# Fitting a minibinder to the surface of MutT

A binder for this site on the DNA mismatch repair protein MutT from Micrococcales faces a problem of mixed chemistry. Leucines, valines and prolines form a nonpolar surface across strands and loops, while arginines, a glutamine and exposed backbone groups lie alongside. The binder must cover the nonpolar surface without leaving the polar groups deprived of both water and a partner.

Target sequence: MTGSTRLRLRAAAVAVRDDDVLLVLRERDGRRYAVLPGGGVEEGETPQQACLRELREETGLDGTVVALLPVGLDRQEPALYLHVEAGPGAPELAGDAPEQGRATPTNRYRPTWVPVDDLGAVGLVPPLAVEAVRMAVSAGRSPEAEPAPSARSPR

The starting minibinder has 65 residues and meets the target with two helices and their neighboring loops.

Starting sequence: GLDKAEIFAIYIPVIEEFIKDPRELARLVIKFYRENIERGPEDDEEDRREMRRALRRFRRRLRRR

Computed backbone of the complex, before any changes:
């Protein structure tokens, strides 16, 4: 008999564009924080499928999973972080998203592109999500670039 | 909900799809096994046994590559 904890496995999308990352800004009961688009992996669904379904529902954007960001699995709130190339368009909560029918003045959802330098300011959670975003940004910045300060900062 | 063994079984194929270097693949799977099994609650003995079996199967696949 499995007497262990039953958990919900989540899949989250890390979509980076230039130096911005796609987040869902949340305000609930006076608390402000941010999360990556994502949600639970459903029966019959792969984590990649859940990731893209949740991306569409929460941001209105389509995307393509291009990599796993191997930051690990939290023991209590396991989530897979998938590097996504998001499609075109401005993010907005989809009209058929469950969140649209549940929004209140004290419980708001806003998908938006956030500069990666602002992850702390917007309160991105959990800590592994922050690690995943930083990993994705590092992968997009080629390590073979020469480390000359003047060459790095041309105007 | 899922138990830890089921989560591990879902996670391995995703790693295998995106991580092609066999050494990095093994490192990541072993790392996640250690972080989720060796530090888990003692009352998860059946889950630990199932996850150890999954890890052994994974290691056998790597040796055949």
């Amino acid at each position: 008999m499995t007497g262990s904890t039953r958990l919900r496995l989540r899949a989250a999308a890390v979509a980076v564009r230039d130096d911005d990352v796609l987040l869902v800004l949340r305000e609930r009961d006076g608390r402000r924080y941010a999360v990556l688009p994502g949600g639970g992996v459903e029966e019959g669904e792969t984590p990649q499928q859940a990731c893209l379904r949740e991306l569409r529902e929460e941001t209105g954007l389509d995307g393509t999973v291009v990599a796993l960001l191997p930051v690990g699995l939290d023991r209590q709130e396991p989530a897979l972080y998938l590097h996504v190339e998001a499609g075109p368009g401005a993010p907005e909560l989809a009209g058929d998203a469950p969140e649209q029918g549940r929004a209140t003045p004290t419980n708001r959802y806003r998908p938006t592109w956030v500069p990666v330098d602002d992850l702390g300011a917007v309160g991105l959670v959990p800590p592994l999500a922050v690690e995943a975003v930083r990993m994705a940004v590092s992968a997009g910045r080629s390590p073979e670039a020469e480390p000359a300060p003047s060459a790095r900062s041309p105007r | 909900g899922l138990d830890k063994a089921e989560i591990f079984a879902i996670y391995i194929p995703v790693i295998e799809e995106f991580i092609k270097d066999p050494r990095e693949l093994a490192r990541l799977v072993i790392k996640f096994y250690r972080e989720n099994i060796e530090r888990g609650p003692e009352d998860d003995e059946e889950d630990r046994r199932e996850m150890r079996r999954a890890l052994r199967r994974f290691r056998r696949r790597l040796r055949r590559r």

All structures and shifts in binding described here are computed predictions, not experimental observations. Each candidate is made from the running best and compared with it, and every change is in the binder.

## The N-terminal loop and the aromatic contacts

The first candidate changes leucine 2 to isoleucine. Leu2 sits in the binder's N-terminal loop, where its backbone hydrogen bonds to the backbone of target Leu7. The candidate ranks far lower, and it cannot be placed reliably on the target. Isoleucine has the same backbone groups as leucine but branches closer to the main chain, which may disfavor the loop shape that the bond requires.

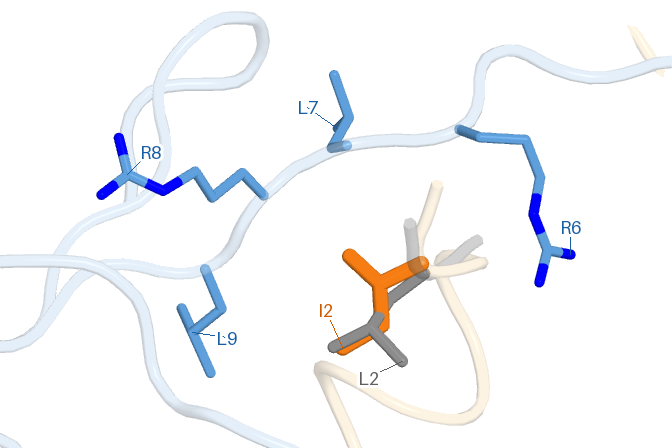
Leucine 2 to isoleucine is overlaid on the earlier design's pose, with the old side chain in gray, the new one in orange and target Arg6, Leu7, Arg8 and Leu9 in blue. Only one of the repeated predictions is pictured each time, with dashes for its possible hydrogen bonds; the text counts only contacts that most of the models share.

The next candidate combines leucine 2 to asparagine with phenylalanine 18 to isoleucine. Leu2 supplies the same backbone pairing, and Phe18, in the first helix, lies against the target strand from Val65 to Leu68. Predicted binding is much weaker, again without a dependable bound structure. Loss of the broad ring is a plausible cause, but its effect cannot be separated from that of the loop change.

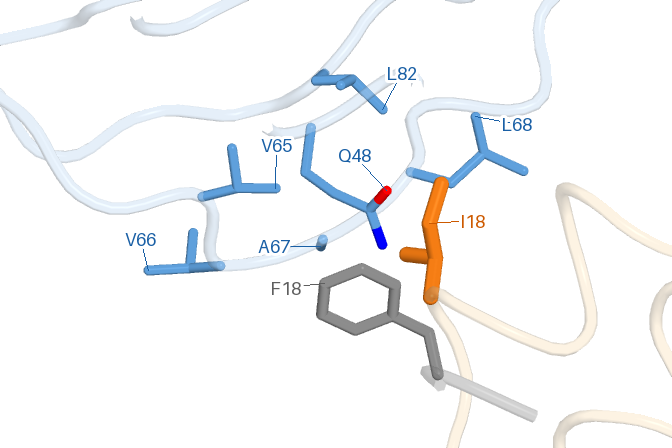
Phenylalanine 18 to isoleucine is shown with target Gln48, Val65 through Leu68, and Leu82.

Changing phenylalanine 18 to valine alters the contact with that strand by itself. This candidate ranks far lower, and its position on the target is uncertain. A short, branched side chain probably cannot span the surface that the ring covers.

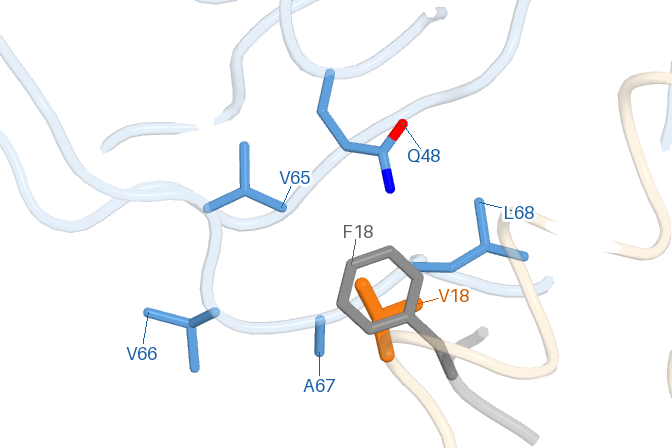
Phenylalanine 18 to valine appears beside target Gln48 and Val65 through Leu68.

In the second helix, phenylalanine 32 to methionine replaces a ring that rests on target Pro70, Val71 and Gly72. The candidate is predicted to bind much more weakly, and no trustworthy placement emerges. With the binder seated as it is here, a flexible chain may be a poor substitute for a flat ring against this loop. The starting design remains the running best.

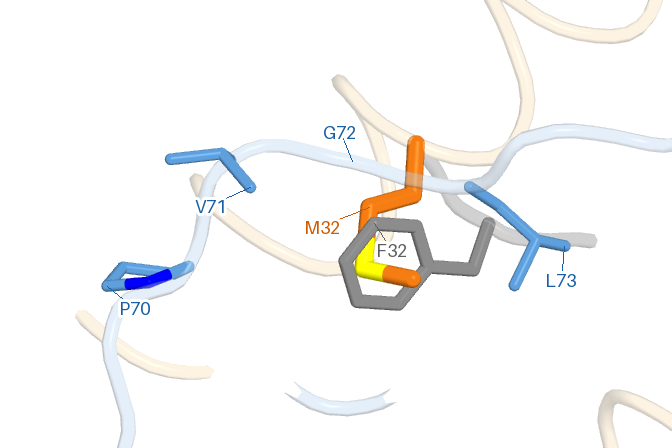
Phenylalanine 32 to methionine is shown at the target loop from Pro70 to Leu73.

## The first helix and the flanking loops

Isoleucine 15 to methionine changes a first-helix residue in contact with target Leu68. The candidate ranks higher and becomes the running best. Met15 meets the same leucine, so the contacts alone do not explain the gain. Its unbranched chain may fit more comfortably, and methionine generally suits a helix better than isoleucine does.

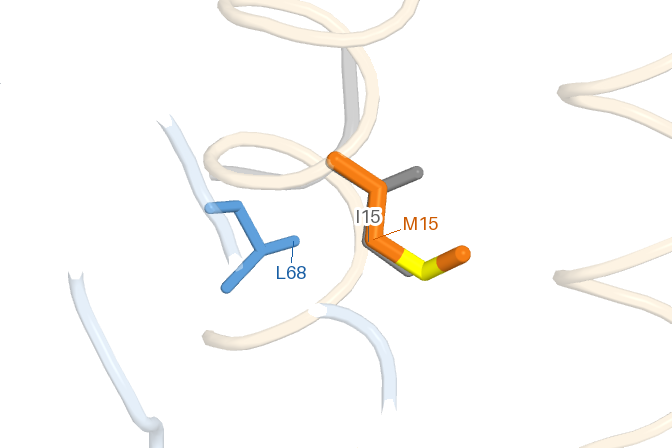
Isoleucine 15 to methionine is shown next to target Leu68.

Phenylalanine 18 to leucine comes together with arginine 39 to aspartate. In the running best, Phe18 touches target Gln48 as well as the strand, and binder loop residue Arg39 lies near the like charge of target Arg75. The pair ranks far lower and is set aside. Leu18 retains target Val65, Ala67 and Leu68 but loses Gln48 and Val66, while Asp39 finds no lasting partner. Binder Ile7 also parts from target Leu9, and binder Phe32 from target Val71. Reduced coverage at position 18 would fit the earlier results, although the charge reversal may contribute.

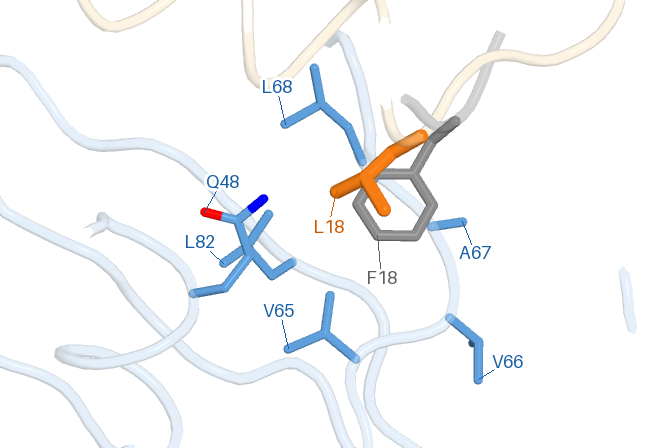
Phenylalanine 18 to leucine is drawn among target Gln48, Val65 through Leu68, and Leu82.

Aspartate 3 to threonine replaces an N-terminal loop residue that forms a salt bridge with target Arg6. This candidate is predicted to bind more tightly, and the change is kept. Thr3 rests against the arginine without pairing charges. An exposed salt bridge often yields little because both partners must shed water, which may explain why a small neutral residue does better here.

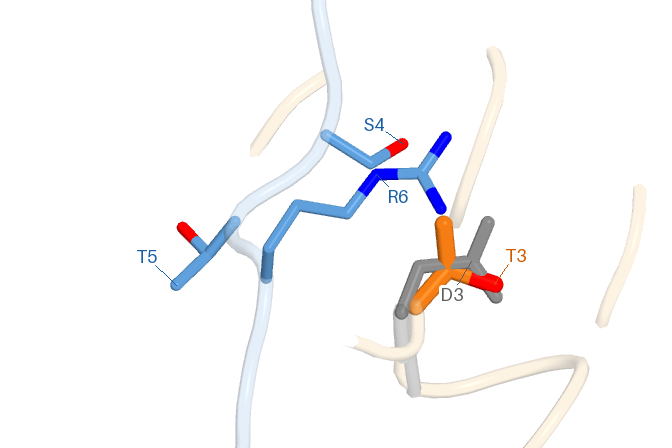
Aspartate 3 to threonine is shown with target Ser4, Thr5 and Arg6.

Another candidate changes isoleucine 7 to valine and asparagine 36 to alanine. Binder Ile7, in the first helix, contacts target Leu7, Leu9 and Pro78, while Asn36, in the second, only grazes target Leu73 and Arg75. The candidate ranks higher, and both changes carry forward. Val7 keeps target Leu7 and Pro78 but no longer reaches Leu9, and Ala36 makes no persistent contact. Added packing therefore does not account for the result. Alanine may stabilize the helix, but neither change is tested alone.

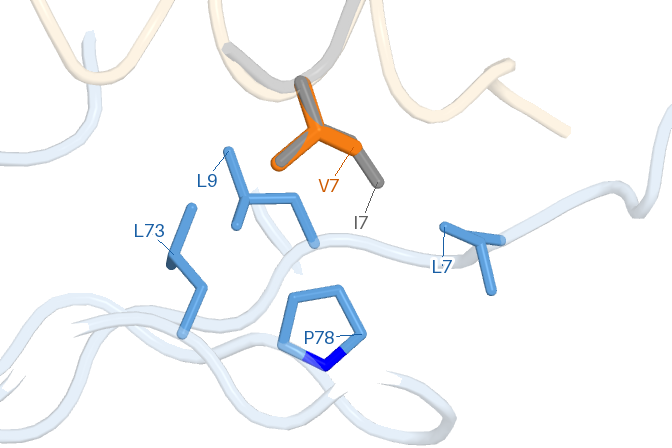
Isoleucine 7 to valine appears with target Leu7, Leu9, Leu73 and Pro78.

Threonine 3 to tryptophan and aspartate 44 to tyrosine put aromatic rings into two binder loops. Thr3 now lightly touches target Ser4 through Leu7, while Asp44 lies against target Ser4 and hydrogen bonds to the backbone of Thr5. Binding is predicted to be much weaker, so neither change stays. Trp3 reaches target Leu7 and Arg75, but Tyr44 has no stable contact, and the backbone bond between binder Leu2 and target Leu7 disappears. The added bulk may disturb polar contacts that are worth more than the new packing.

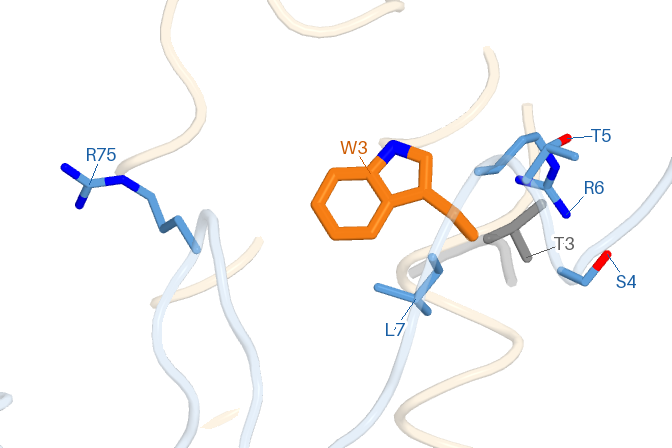
Threonine 3 to tryptophan is shown with target Ser4 through Leu7 and Arg75.

## The helix faces around target Leu73

The next candidate makes four changes: valine 7 to isoleucine, tyrosine 11 to isoleucine, phenylalanine 32 to alanine and alanine 36 to leucine. In the first helix, Val7 touches target Leu7 and Pro78, and Tyr11 contacts target Leu68, Leu73 and Leu80 while hydrogen bonding to the backbone of Gly72. In the second, Phe32 covers target Pro70 through Gly72, and Ala36 has no regular partner. The combination ranks higher and becomes the running best.

The binder shifts on the target. Ile7 now meets target Leu7 and Leu9, and Ile11 meets target Leu9, Leu73 and Leu80. Leu36 settles against target Leu73, which Ala32 only brushes. Binder Phe18 gains contact with target Gln48, and binder Glu35 gains packing on target Gly72 and a hydrogen bond to the backbone of Leu73. In exchange, binder Phe8, Val14 and Ile19 lose target Leu73, Leu68 and Pro70, respectively.

The changes seem to support a different seating together, and none can take sole credit. That would explain why the ring at position 32 can be given up here, although replacing it alone with methionine is costly.

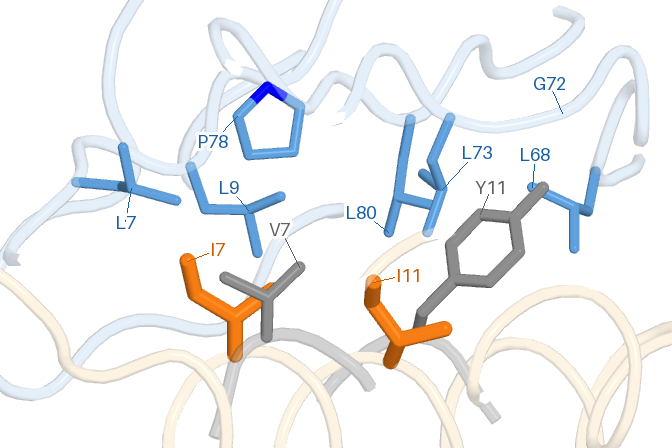
Tyrosine 11 to isoleucine and valine 7 to isoleucine are shown with target Leu7, Leu9, Leu68, Gly72, Leu73, Pro78 and Leu80.

Leucine 2 to methionine is paired with glutamate 35 to lysine. Leu2 makes its backbone bond to target Leu7. Glu35 lies against target Gly72 and Leu73, hydrogen bonds to the Leu73 backbone, and uses its own backbone to bond with target Arg75. The rank is about the same, and the running best stands. Met2 preserves the backbone bond and adds contact with target Leu9, while Lys35 lies along target Leu73 and Arg75 without the hydrogen bonds. The effects may cancel, or both may be small.

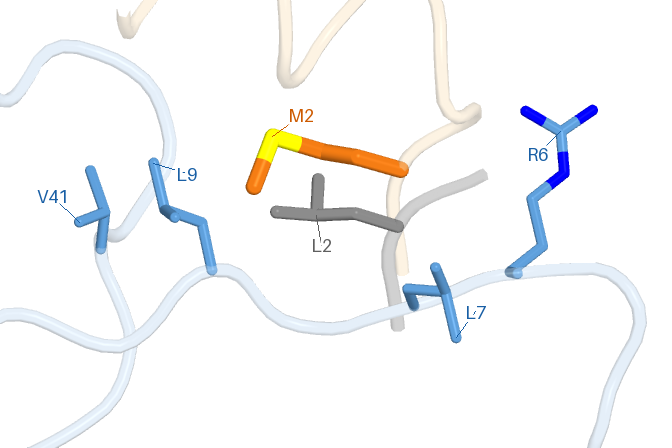
Leucine 2 to methionine is drawn with target Arg6, Leu7, Leu9 and Val41.

Alanine 32 to isoleucine enlarges a side chain that scarcely reaches target Leu73. The candidate is predicted to bind more weakly, so alanine stays. Ile32 does make fuller contact with that leucine, but its branched shape may fit awkwardly in the shifted interface or make the helix less stable.

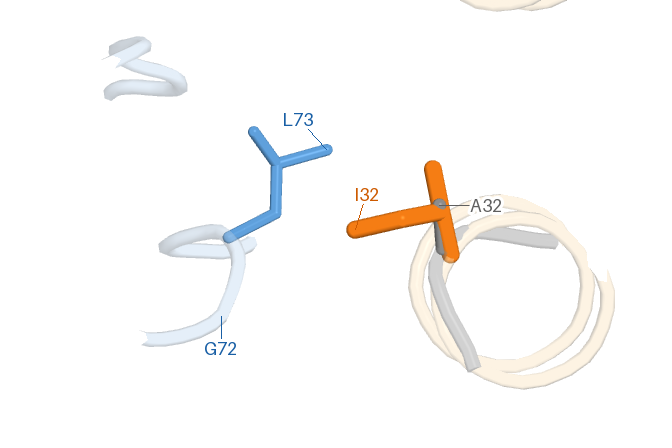
Alanine 32 to isoleucine is shown beside target Gly72 and Leu73.

Isoleucine 11 to phenylalanine changes the residue nestled among target Leu9, Leu73 and Leu80. This candidate ranks lower and is not kept. Phe11 touches the same leucines, but binder Val14 loses contact with target Gln48. The larger ring may nudge the helix, at a cost one turn away.

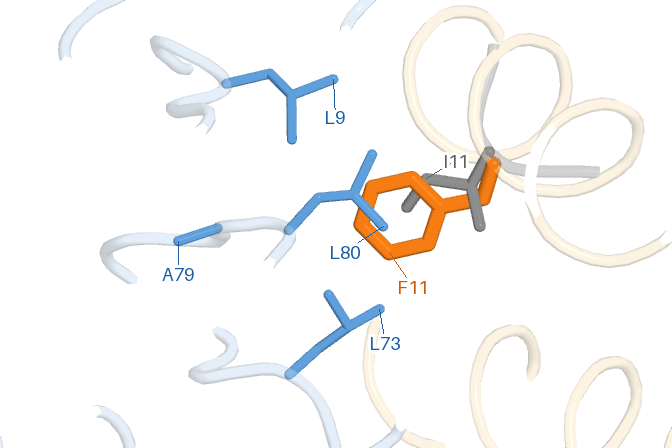
Isoleucine 11 to phenylalanine appears with target Leu9, Leu73, Ala79 and Leu80.

## The contacts near target Arg75 and the target's N terminus

Isoleucine 37 to leucine alters the loop after the second helix, where the Ile37 backbone hydrogen bonds to target Arg75. Predicted binding is essentially unchanged, and Ile37 stays. Leu37 only skims the arginine, which suggests that this hydrogen bond contributes little.

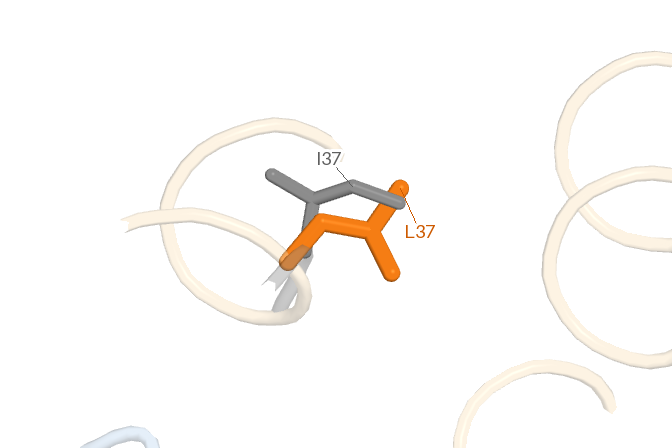
Isoleucine 37 to leucine is shown with no target residue near enough to draw.

Farther along the loop, glutamate 42 to aspartate shortens a residue in glancing contact with target Gly3, Ser4 and Thr5. The candidate ranks about level with the running best and does not replace it. Asp42 has no consistent partner, and there was probably little interaction to lose.

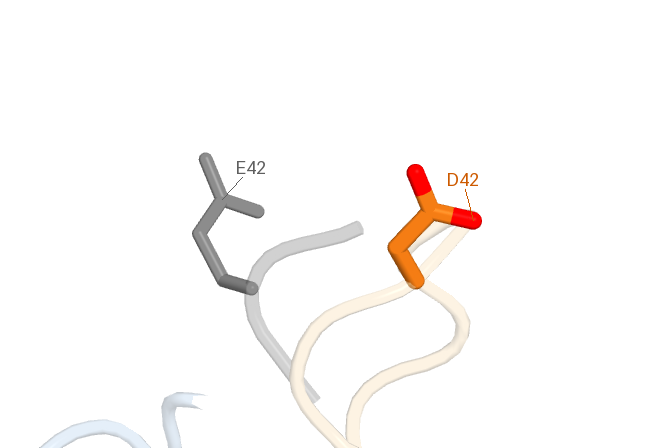
Glutamate 42 to aspartate is shown with the old binder overlaid on the new pose and no target residue close enough to draw.

Leucine 28 to methionine and glutamate 35 to threonine both change the second helix. Leu28 rests on target Pro70, and Glu35 makes its packing and hydrogen bonds around target Gly72, Leu73 and Arg75. The prediction hardly moves, and neither change is retained. Met28 still meets the proline, while Thr35 touches target Leu73 and Arg75 without hydrogen bonding. Together with the lysine variant, this suggests that the bonds at position 35 are replaceable, though each test includes a second change.

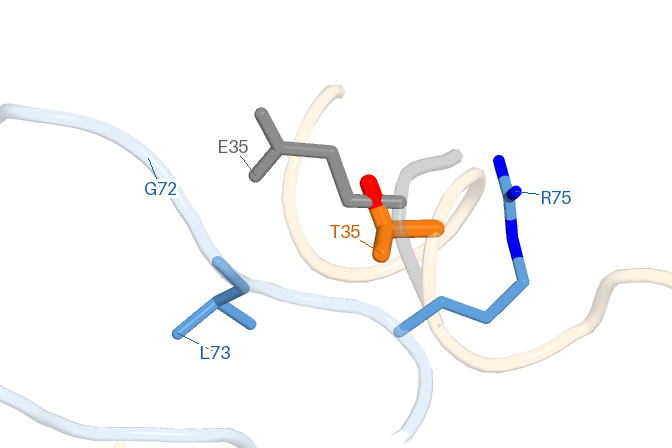
Glutamate 35 to threonine is drawn with target Gly72, Leu73 and Arg75.

Glycine 1 to methionine adds a side chain to the binder's first residue, whose backbone hydrogen bonds to target Arg6. The candidate is predicted to bind about as tightly as the running best, which stays in place. Met1 lies against target Arg6, Leu7 and Arg8, but the hydrogen bond is gone, as is the salt bridge from binder Glu6 to target Arg6. The new packing may simply offset these losses.

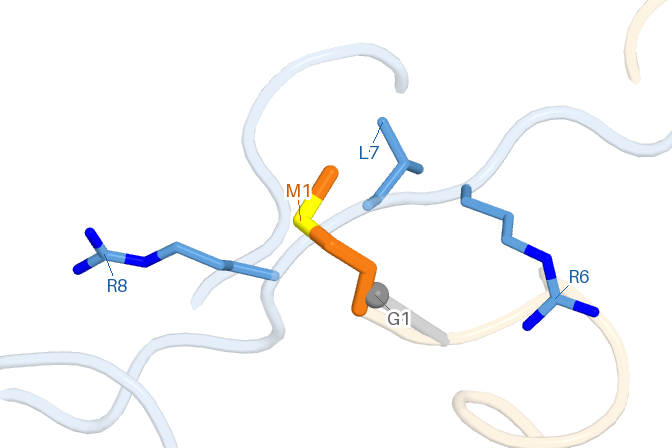
Glycine 1 to methionine is shown alongside target Arg6, Leu7 and Arg8.

Another candidate changes isoleucine 37 to glutamine, glutamate 38 to tyrosine, glutamate 42 to asparagine and aspartate 44 to threonine. In this binder loop, Ile37 bonds through its backbone to target Arg75, and Glu38 leans on the same arginine. Glu42 grazes the target's N-terminal segment, and Asp44 touches and hydrogen bonds to target Ser4. The rank remains about the same, so the changes are not carried forward. Gln37 loses contact, Tyr38 stays against the arginine, and Thr44 touches the serine without a hydrogen bond. Asn42 gains packing and a backbone pairing with target Thr5. The loop appears to have alternative arrangements of similar value.

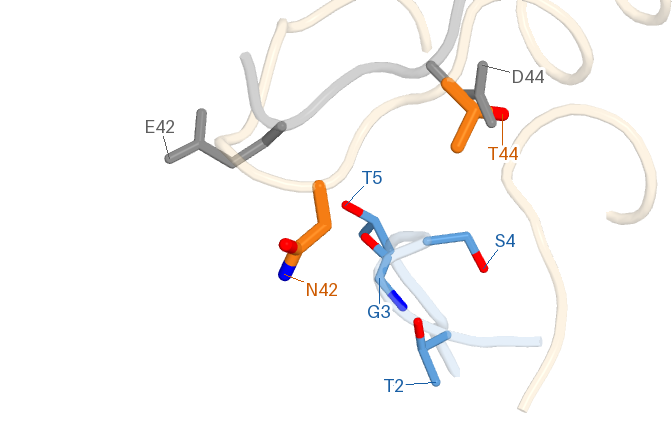
Glutamate 42 to asparagine and aspartate 44 to threonine are shown with target Thr2, Gly3, Ser4 and Thr5.

## The interface as a whole

The best design overall is the candidate that changes positions 7, 11, 32 and 36 together. It differs from the start by Thr3, Ile11, Met15, Ala32 and Leu36, with position 7 restored to isoleucine. It ranks far higher than the starting design, and its interface is predicted with confidence.

Final sequence: GLTKAEIFAIIIPVMEEFIKDPRELARLVIKAYRELIERGPEDDEEDRREMRRALRRFRRRLRRR

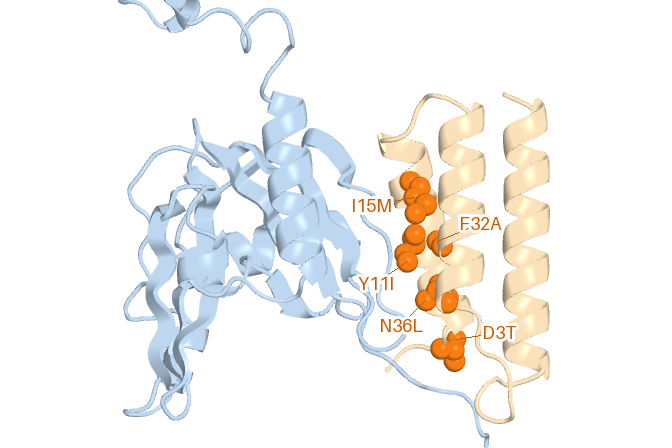
The whole final complex shows the target in pale blue and the binder in pale orange, with side chains that differ from the start as orange spheres.

The predictions favor a continuous nonpolar face on the first helix. Binder Ile7, Ile10, Ile11 and Val14 cover target Leu7, Leu9, Pro47, Leu73 and Leu80, and methionine is preferred to isoleucine at position 15, against target Leu68. Phe18 spans the target strand from Val65 to Leu68, and every candidate with a smaller aliphatic residue there ranks far lower. On the second helix, the favored arrangement has a nonpolar residue at position 28 against target Pro70, a small alanine at 32 and a leucine at 36 against target Leu73.

At the polar edge, the predictions favor preserving the backbone pairing with target Leu7, using leucine or possibly methionine at position 2, followed by a small neutral threonine. Binder Glu6 and Glu17 provide partners for target Arg6 and Gln48, although neither is varied. Positions 1, 35, 37, 38 and 42 appear tolerant. The changes to avoid are isoleucine at position 2, loss of the ring at 18, large aromatics at 3 and 44 together, methionine at 32 in the original seating, and phenylalanine at 11 or isoleucine at 32 in the final one.